Scientist: The target is an acylphosphatase-like domain-containing protein from Methylobacteriaceae: MKPTDDSTVETAEIQIRGRIDAEAFREFVSLYSRRLDLQGECELVDVDALTIVVRGRKALVAMLATACSLGPARSMVHDIRISVRPNDPSSLRQQSRAPDSY

The starting nanobody, numbered sequentially along its chain, is: QVQLVESGGGLVQAGGSLRLSCAASGITLRSSDVGWYRQAPGKERELVAGISSDDDETYYADSVKGRFTISRDNAKNTVYLQMNSLKPEDTAVYYCAAADISSPVSVYWGQGTQVTVSS

Here is the predicted structure of the unmutated complex.
């Protein structure tokens, strides 16, 4: 039996394909993630593909993906997919530590 | 065939109110995450308000919090945006959008409705 559900916070990958202006898309994702109280960043950026790793409330992740369907200027998005990972309730509080380089 | 149709826009003086509607066909908005976005000339489209498919949890941009209210009427398959205390900076085309988080993601946009707030 599962314990009492606390929230619908999840970790997801948003996979975007199209023509990608990497700097503009990083800024777009950073701004939208901050506005939506999401922990999101671009992990892989290429001329035609972008992966965003994002953690937050499910509905807000969906709204970020909706905004990404238009994207920033000079980008053209053709396809969006979301993969949801199993929830990890134990690690959320460590997001403020210094980044690991290795 | 999915269609989202916005209505209720228009010209209003600052301090006034408008109610926007987003009526859907071809999808059930009860099971969709729905957002209202707006776009002023020369600017990127921004999220204004959202309502969750799960338990109607709502979200608002800081610039509209306390003035705008999003709601859903499942019997009419419609989402509303009540806009009070309107300001000239609220002038924009307002779009509703619904997301079905199936794989792949399906995103549906309405055609937009113009809101113009004069001082």
């Amino acid at each position: 039996m599962k314990p009492t559900d606390d929230s619908t916070v999840e970790t997801a990958e948003i996979q975007i394909r199209g023509r990608i202006d990497a700097e503009a898309f990083r800024e777009f994702v950073s701004l939208y993630s901050r506005r939506l109280d999401l922990q999101g960043e671009c992990e892989l950026v290429d001329v035609d593909a972008l992966t965003i790793v994002v953690r937050g409330r499910k509905a807000l992740v969906a709204m970020l993906a909706t905004a990404c369907s238009l994207g920033p200027a000079r980008s053209m998005v053709h396809d969006i997919r979301i993969s949801v990972r199993p929830n990890d309730p134990s690690s959320l509080r460590q997001q403020s530590r210094a980044p690991d380089s290795y | 065939q999915v269609q989202l149709v916005e209505s209720g826009g228009g010209l209003v003086q600052a301090g006034g109110s408008l109610r926007l509607s987003c009526a859907a066909s071809g999808i059930t908005l009860r099971s969709s995450d729905v957002g209202w976005y707006r776009q002023a000339p020369g600017k990127e489209r921004e999220l204004v308000a959202g309502i969750s498919s799960d338990d109607d949890e709502t979200y608002y941009a800081d610039s509209v919090k306390g003035r705008f209210t999003i709601s859903r009427d499942n019997a009419k398959n419609t989402v509303y945006l009540q806009m009070n205390s309107l300001k000239p900076e609220d002038t924009a085309v307002y779009y509703c959008a619904a997301a079905d988080i199936s794989s792949p993601v399906s995103v549906y946009w309405g055609q937009g409705t113009q809101v113009t707030v004069s001082s």

Colleague: All structures and changes in binding here are predictions, not measurements.

Scientist: Is A99→Y, in the binder's CDR3, expected to raise or lower affinity?

Colleague: It is expected to lower it sharply. A99 only grazes the target's helical residues A62 and T66. The candidate has no reliable pose, but tyrosine may be too large to fit against that helix.

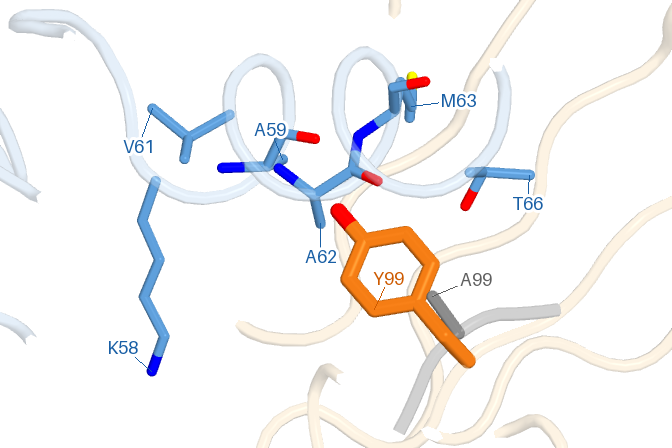
A99→Y overlaid on the parent pose near target A62 and T66, with the old side chain gray, the new one orange and target residues blue. These views use one predicted model apiece and draw its polar contacts as dashes; the discussion ignores those that don't recur across predictions.

Scientist: Would A97→V, also in CDR3, outcompete the parent sequence?

Colleague: No, it is predicted to lose badly. A97 lightly touches target T66, and the valine candidate cannot be placed with confidence. There may be no room for even two more methyl groups.

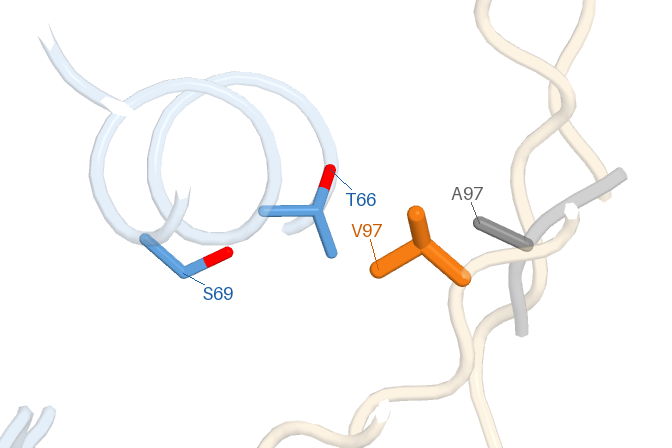
A97→V beside target T66 and S69.

Scientist: What does D33→G/Y59→F/I101→T do to binding?

Colleague: Predicted binding becomes much weaker. In the parent, D33 in CDR1 rests on target A59 and A62, Y59 in CDR2 on target R57 and L60, and I101 in CDR3 on target A62 and I82. Trimming all three could remove useful packing, but no dependable pose emerges and none can be blamed alone.

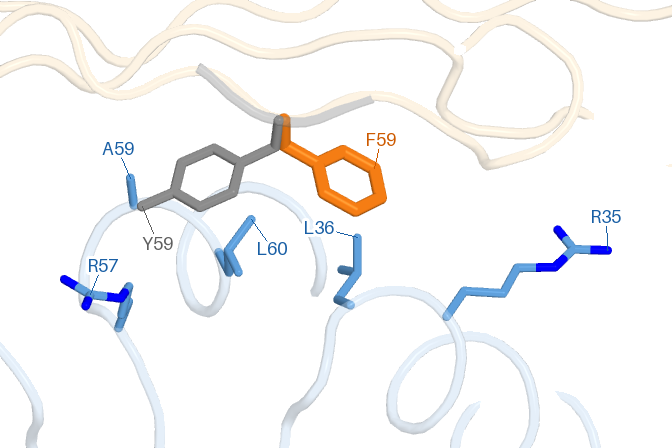
Y59→F overlaid on the parent pose near target L36, R57 and L60.

Scientist: Should G50→F/Y59→I/P104→Y enhance or reduce affinity?

Colleague: A large reduction is expected. G50 in CDR2 just reaches target M63, Y59 lies against target R57 and L60, and P104 in CDR3 meets target R81. The new contacts are uncertain, though a ring replacing glycine could crowd M63.

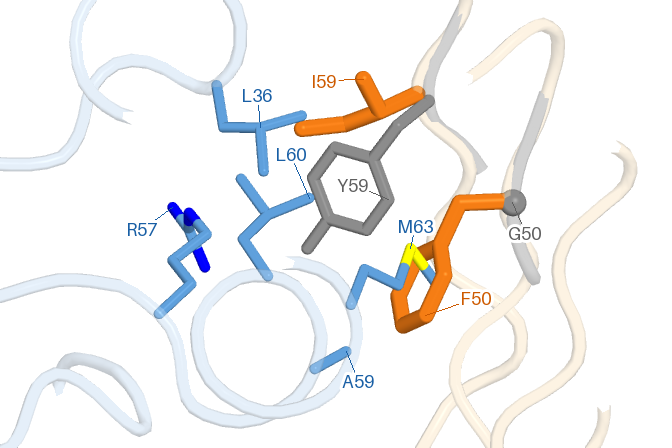
Y59→I and G50→F overlaid on the parent pose near target L60 and M63.

Scientist: Would G50→R alone beat the parent sequence?

Colleague: No, it is predicted to fall far behind, with no convincing pose. Glycine has no side chain, so I infer that the space beside target M63 cannot take a long, charged one.

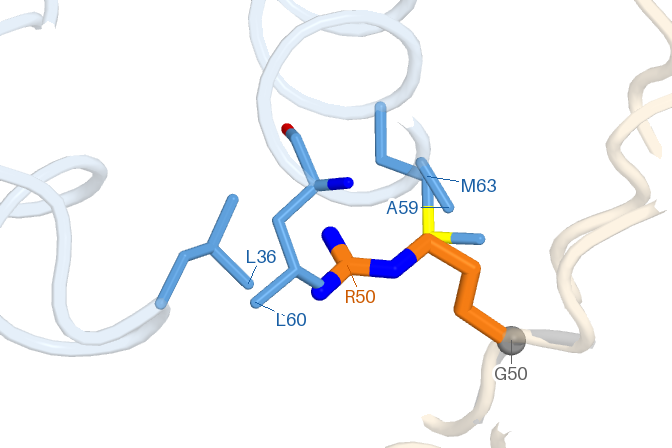
G50→R overlaid on the parent pose near target L60 and M63.

Scientist: What consequence does E57→D have, in CDR2?

Colleague: Essentially none for predicted binding, so it is not kept. The shorter aspartate holds the salt bridge to target R57 but loses the packing against it. Binder T58 gains a backbone hydrogen bond to that arginine, which may compensate.

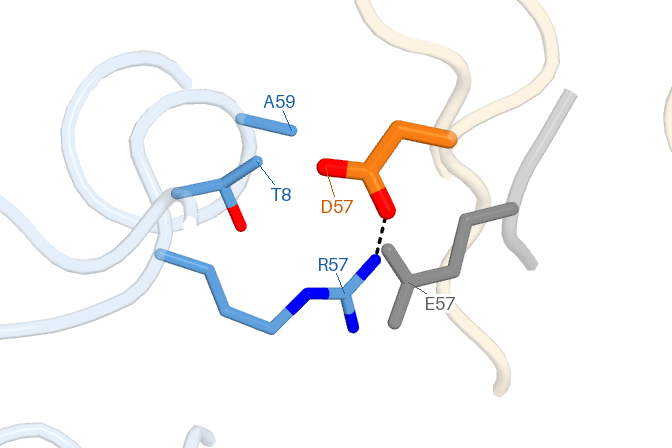
E57→D beside target R57.

Scientist: Which way is E57→I/Y59→W/V105→Y expected to move affinity?

Colleague: Steeply down, by prediction. Isoleucine cannot form the salt bridge to target R57, and tryptophan adds bulk where Y59 meets target L60. V105 in CDR3 has a backbone hydrogen bond to target I80 and lies along I80, R81 and I82, where tyrosine might not fit. Without a trustworthy pose, the cause stays open.

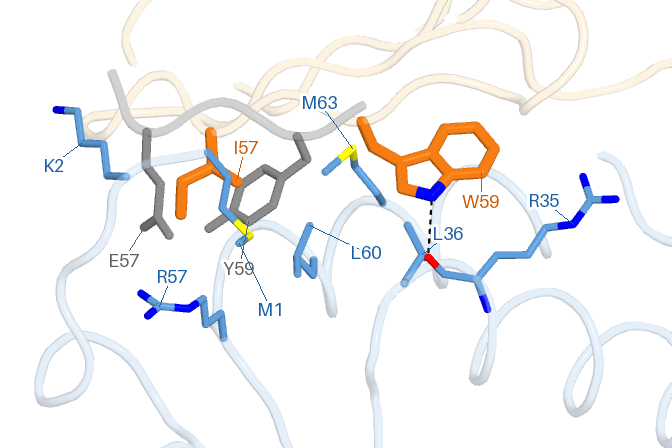
Y59→W and E57→I near target L36, R57 and L60.

Scientist: Would V34→Y/S52→M/A99→M outcompete the parent sequence?

Colleague: No, it is expected to lose heavily. Binder V34 skims target M63, S52 skims A59, and A99 skims A62 and T66. All three grow, so crowding against the helix is plausible, although the candidate's placement is unresolved.

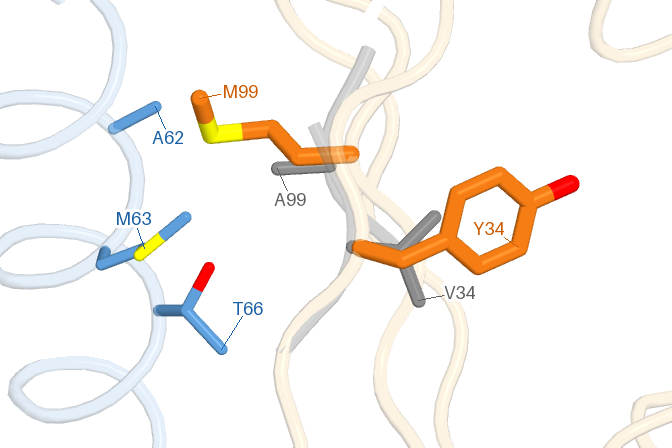
A99→M and V34→Y overlaid on the parent pose near target A62, M63 and T66.

Scientist: How does D33→E/Y59→F/S103→P affect binding?

Colleague: Modelled binding becomes weaker. E33 keeps target A62 but loses A59, while F59 keeps target L60 and trades R57 for L36. Proline loses serine's faint contact with target R81, and neighbouring binder P104 comes off R81 too, perhaps because the loop changes shape. Any of these could contribute.

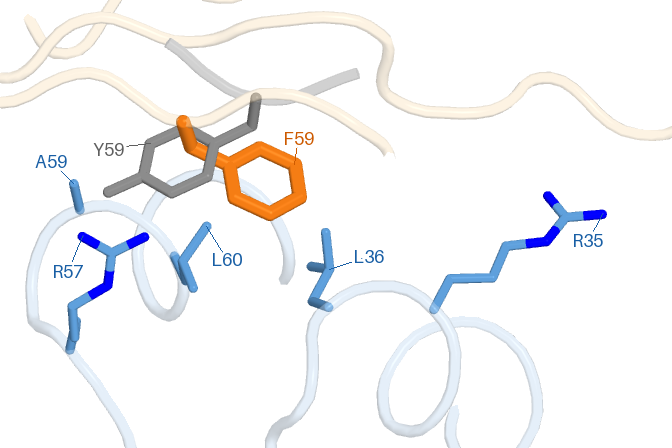
Y59→F among target L36, R57 and L60.

Scientist: Is D100→Y/I101→R/V107→I, all in CDR3, expected to enhance or reduce affinity?

Colleague: It is expected to enhance it greatly, and this becomes the parent sequence. Position 101 leaves target A62 and I82, and its arginine forms a salt bridge with target E10. It also lies against target K58 and hydrogen-bonds to its backbone, despite their like charges. I107 keeps target T66 and exchanges S69 for the nonpolar I82, while binder V105 stops packing against target I80.

Neither residue at 100 makes a steady target contact. The arginine's polar links and the isoleucine's packing are plausible explanations, but the three substitutions are not separated.

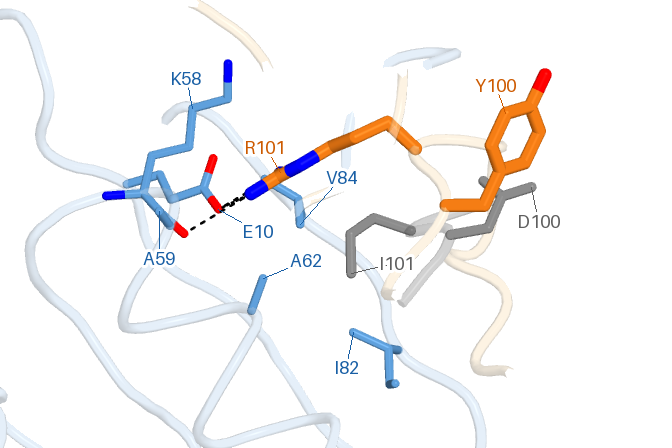
I101→R and D100→Y with target E10, K58, A62 and I82.

Scientist: Would I51→L/D54→E/P104→Y outcompete this new parent?

Colleague: Probably not; they are predicted to be evenly matched, so the parent stays. In CDR2, either residue at 51 only brushes target M63, and either acid at 54 pairs with target K58. Y104 loses proline's contact with target R81, while binder I107 picks up target A65.

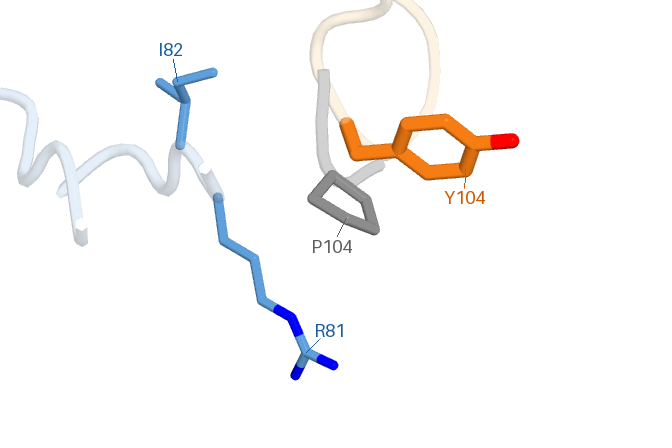
P104→Y near target R81 and I82.

Scientist: What happens to binding with D54→E/E57→L/V105→L?

Colleague: Computed binding is about unchanged, and the candidate is set aside. The salt bridges to target K58 and R57 both go, though L57 still leans on the arginine. L105 keeps contact with target I82, adds I80, and shifts its backbone hydrogen bond from I82 to I80. Either that packing offsets the losses, or those bridges contribute little.

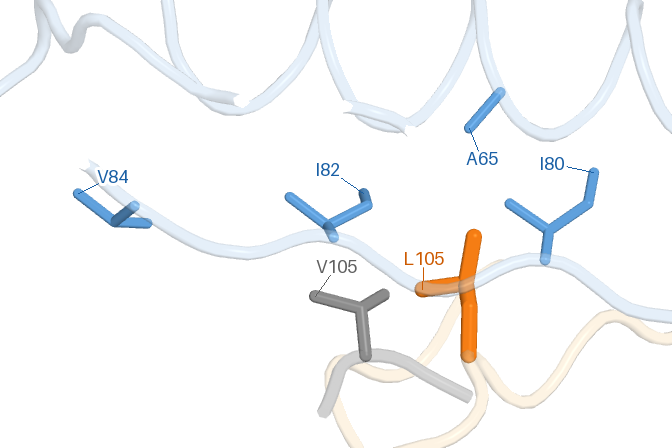
V105→L beside target I80 and I82.

Scientist: Should D33→F/S52→D/A99→V raise or lower affinity?

Colleague: A large drop is expected. F33 adds target M63 to A59 and A62, and D52 and V99 turn glancing contacts into packing against target A59 and A62, respectively. Binder Y37 gains a hydrogen bond to target T66, and binder Y59 reaches M63. However, binder L47 and Y59 both lose target L36, and P104 loses target R81. Extra bulk against the helix may shift the binder away from more valuable contacts.

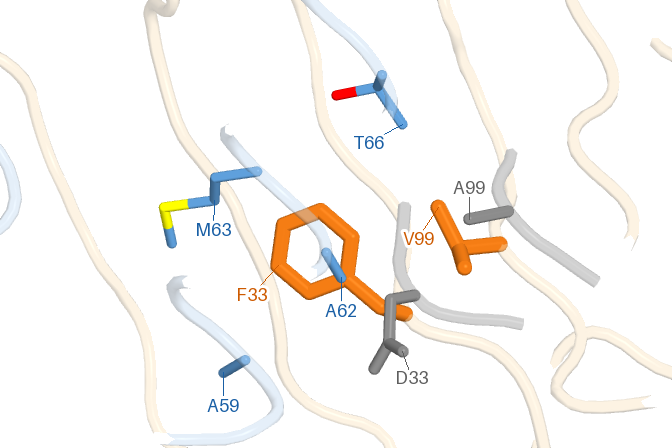
D33→F and A99→V near target A59, A62, M63 and T66.

Scientist: Would I51→T win out over the parent sequence?

Colleague: Probably not; the prediction has them level, so I51 stays. Both side chains hardly reach target M63, which may explain the tolerance. Binder V105 regains packing against target I80 without evident benefit.

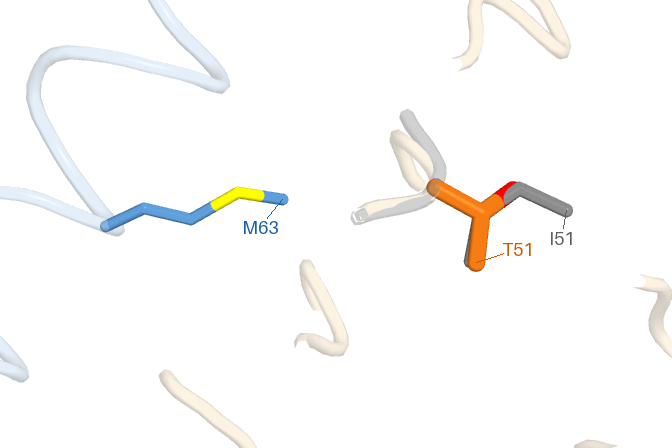
I51→T near target M63.

Scientist: What consequence does S103→T have?

Colleague: None to speak of for predicted binding, and it is not kept. Serine has no steady target contact in this parent, and threonine merely grazes target R81, so the added methyl seems to have little to do.

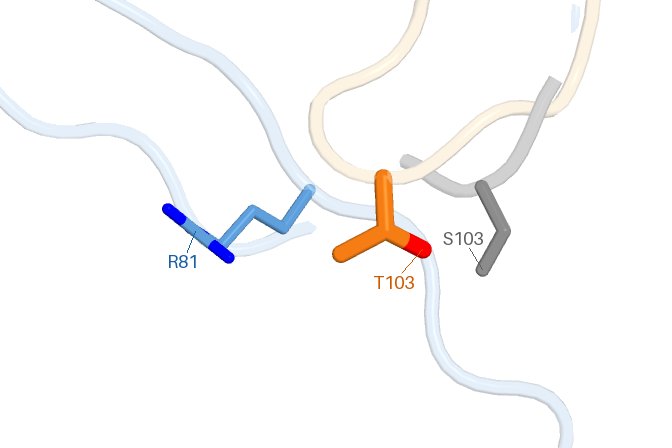
S103→T near target R81, with the parent binder overlaid on the new pose.

Scientist: Is V105→I expected to enhance or reduce affinity?

Colleague: It is expected to enhance it, and it joins the parent sequence. Both residues sit against target I82 and share a backbone-to-backbone hydrogen bond with it, so the contacts alone do not explain the gain. Isoleucine may fill the space better while keeping valine's beta branching, which suits an extended backbone.

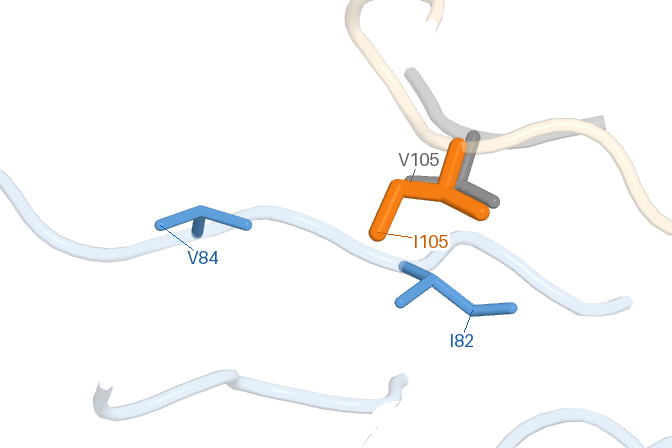
V105→I beside target I82 and V84.

Scientist: Would G50→R/I51→Y/A99→F outcompete that parent?

Colleague: No, it is predicted to lose by a wide margin, with no reliable pose. G50 and I51 lightly touch target M63, as A99 does target A62 and T66. Crowding would fit the losses predicted for G50→R and A99→Y individually.

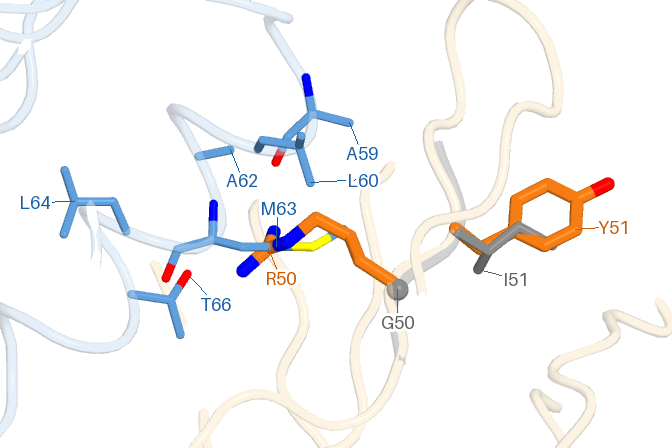
G50→R and I51→Y overlaid on the parent pose near target L60 and M63.

Scientist: Which design is best overall?

Colleague: The one carrying D100→Y/I101→R/V105→I/V107→I, predicted to bind far better than the start, with a confidently modelled interface: QVQLVESGGGLVQAGGSLRLSCAASGITLRSSDVGWYRQAPGKERELVAGISSDDDETYYADSVKGRFTISRDNAKNTVYLQMNSLKPEDTAVYYCAAAYRSSPISIYWGQGTQVTVSS

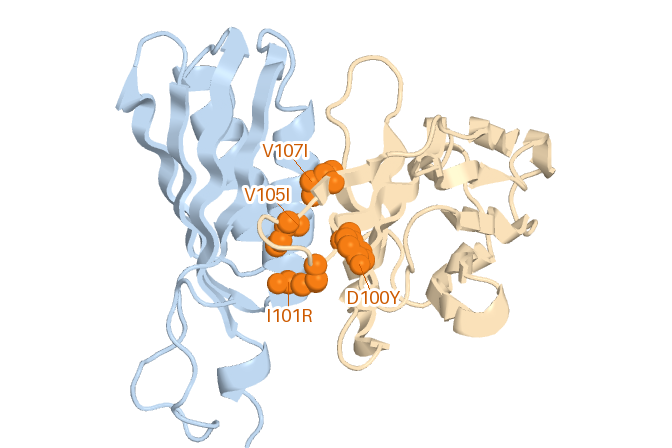
The final complex, with the target pale blue, the binder pale orange and side chains that differ from the start as orange spheres.

Scientist: What does this target want from a binder?

Colleague: The predictions favor isoleucine at binder 105, paired with the target strand at I82. They also favor R101 reaching target E10 and K58, and I107 against target T66 and I82, though those two are supported only together with Y100.

The binder's framework supplies a broad, largely nonpolar surface: Y37, L47 and W109 cover target L36, M63, T66 and L70. Beside it, binder R45 and L47 make backbone hydrogen bonds to target Y32, and E46 pairs with target R35. Alternatives there are untested. Binder Y59 covers target L36 and L60, and D33 meets target A59 and A62. Every candidate changing either fares worse, though always with other substitutions.

Binder 51, 54, 57, 103 and 104 tolerate some change. Above all, the predictions favor keeping G50, A97 and A99 small, and avoiding added bulk where they face the target helix at A62, M63 and T66.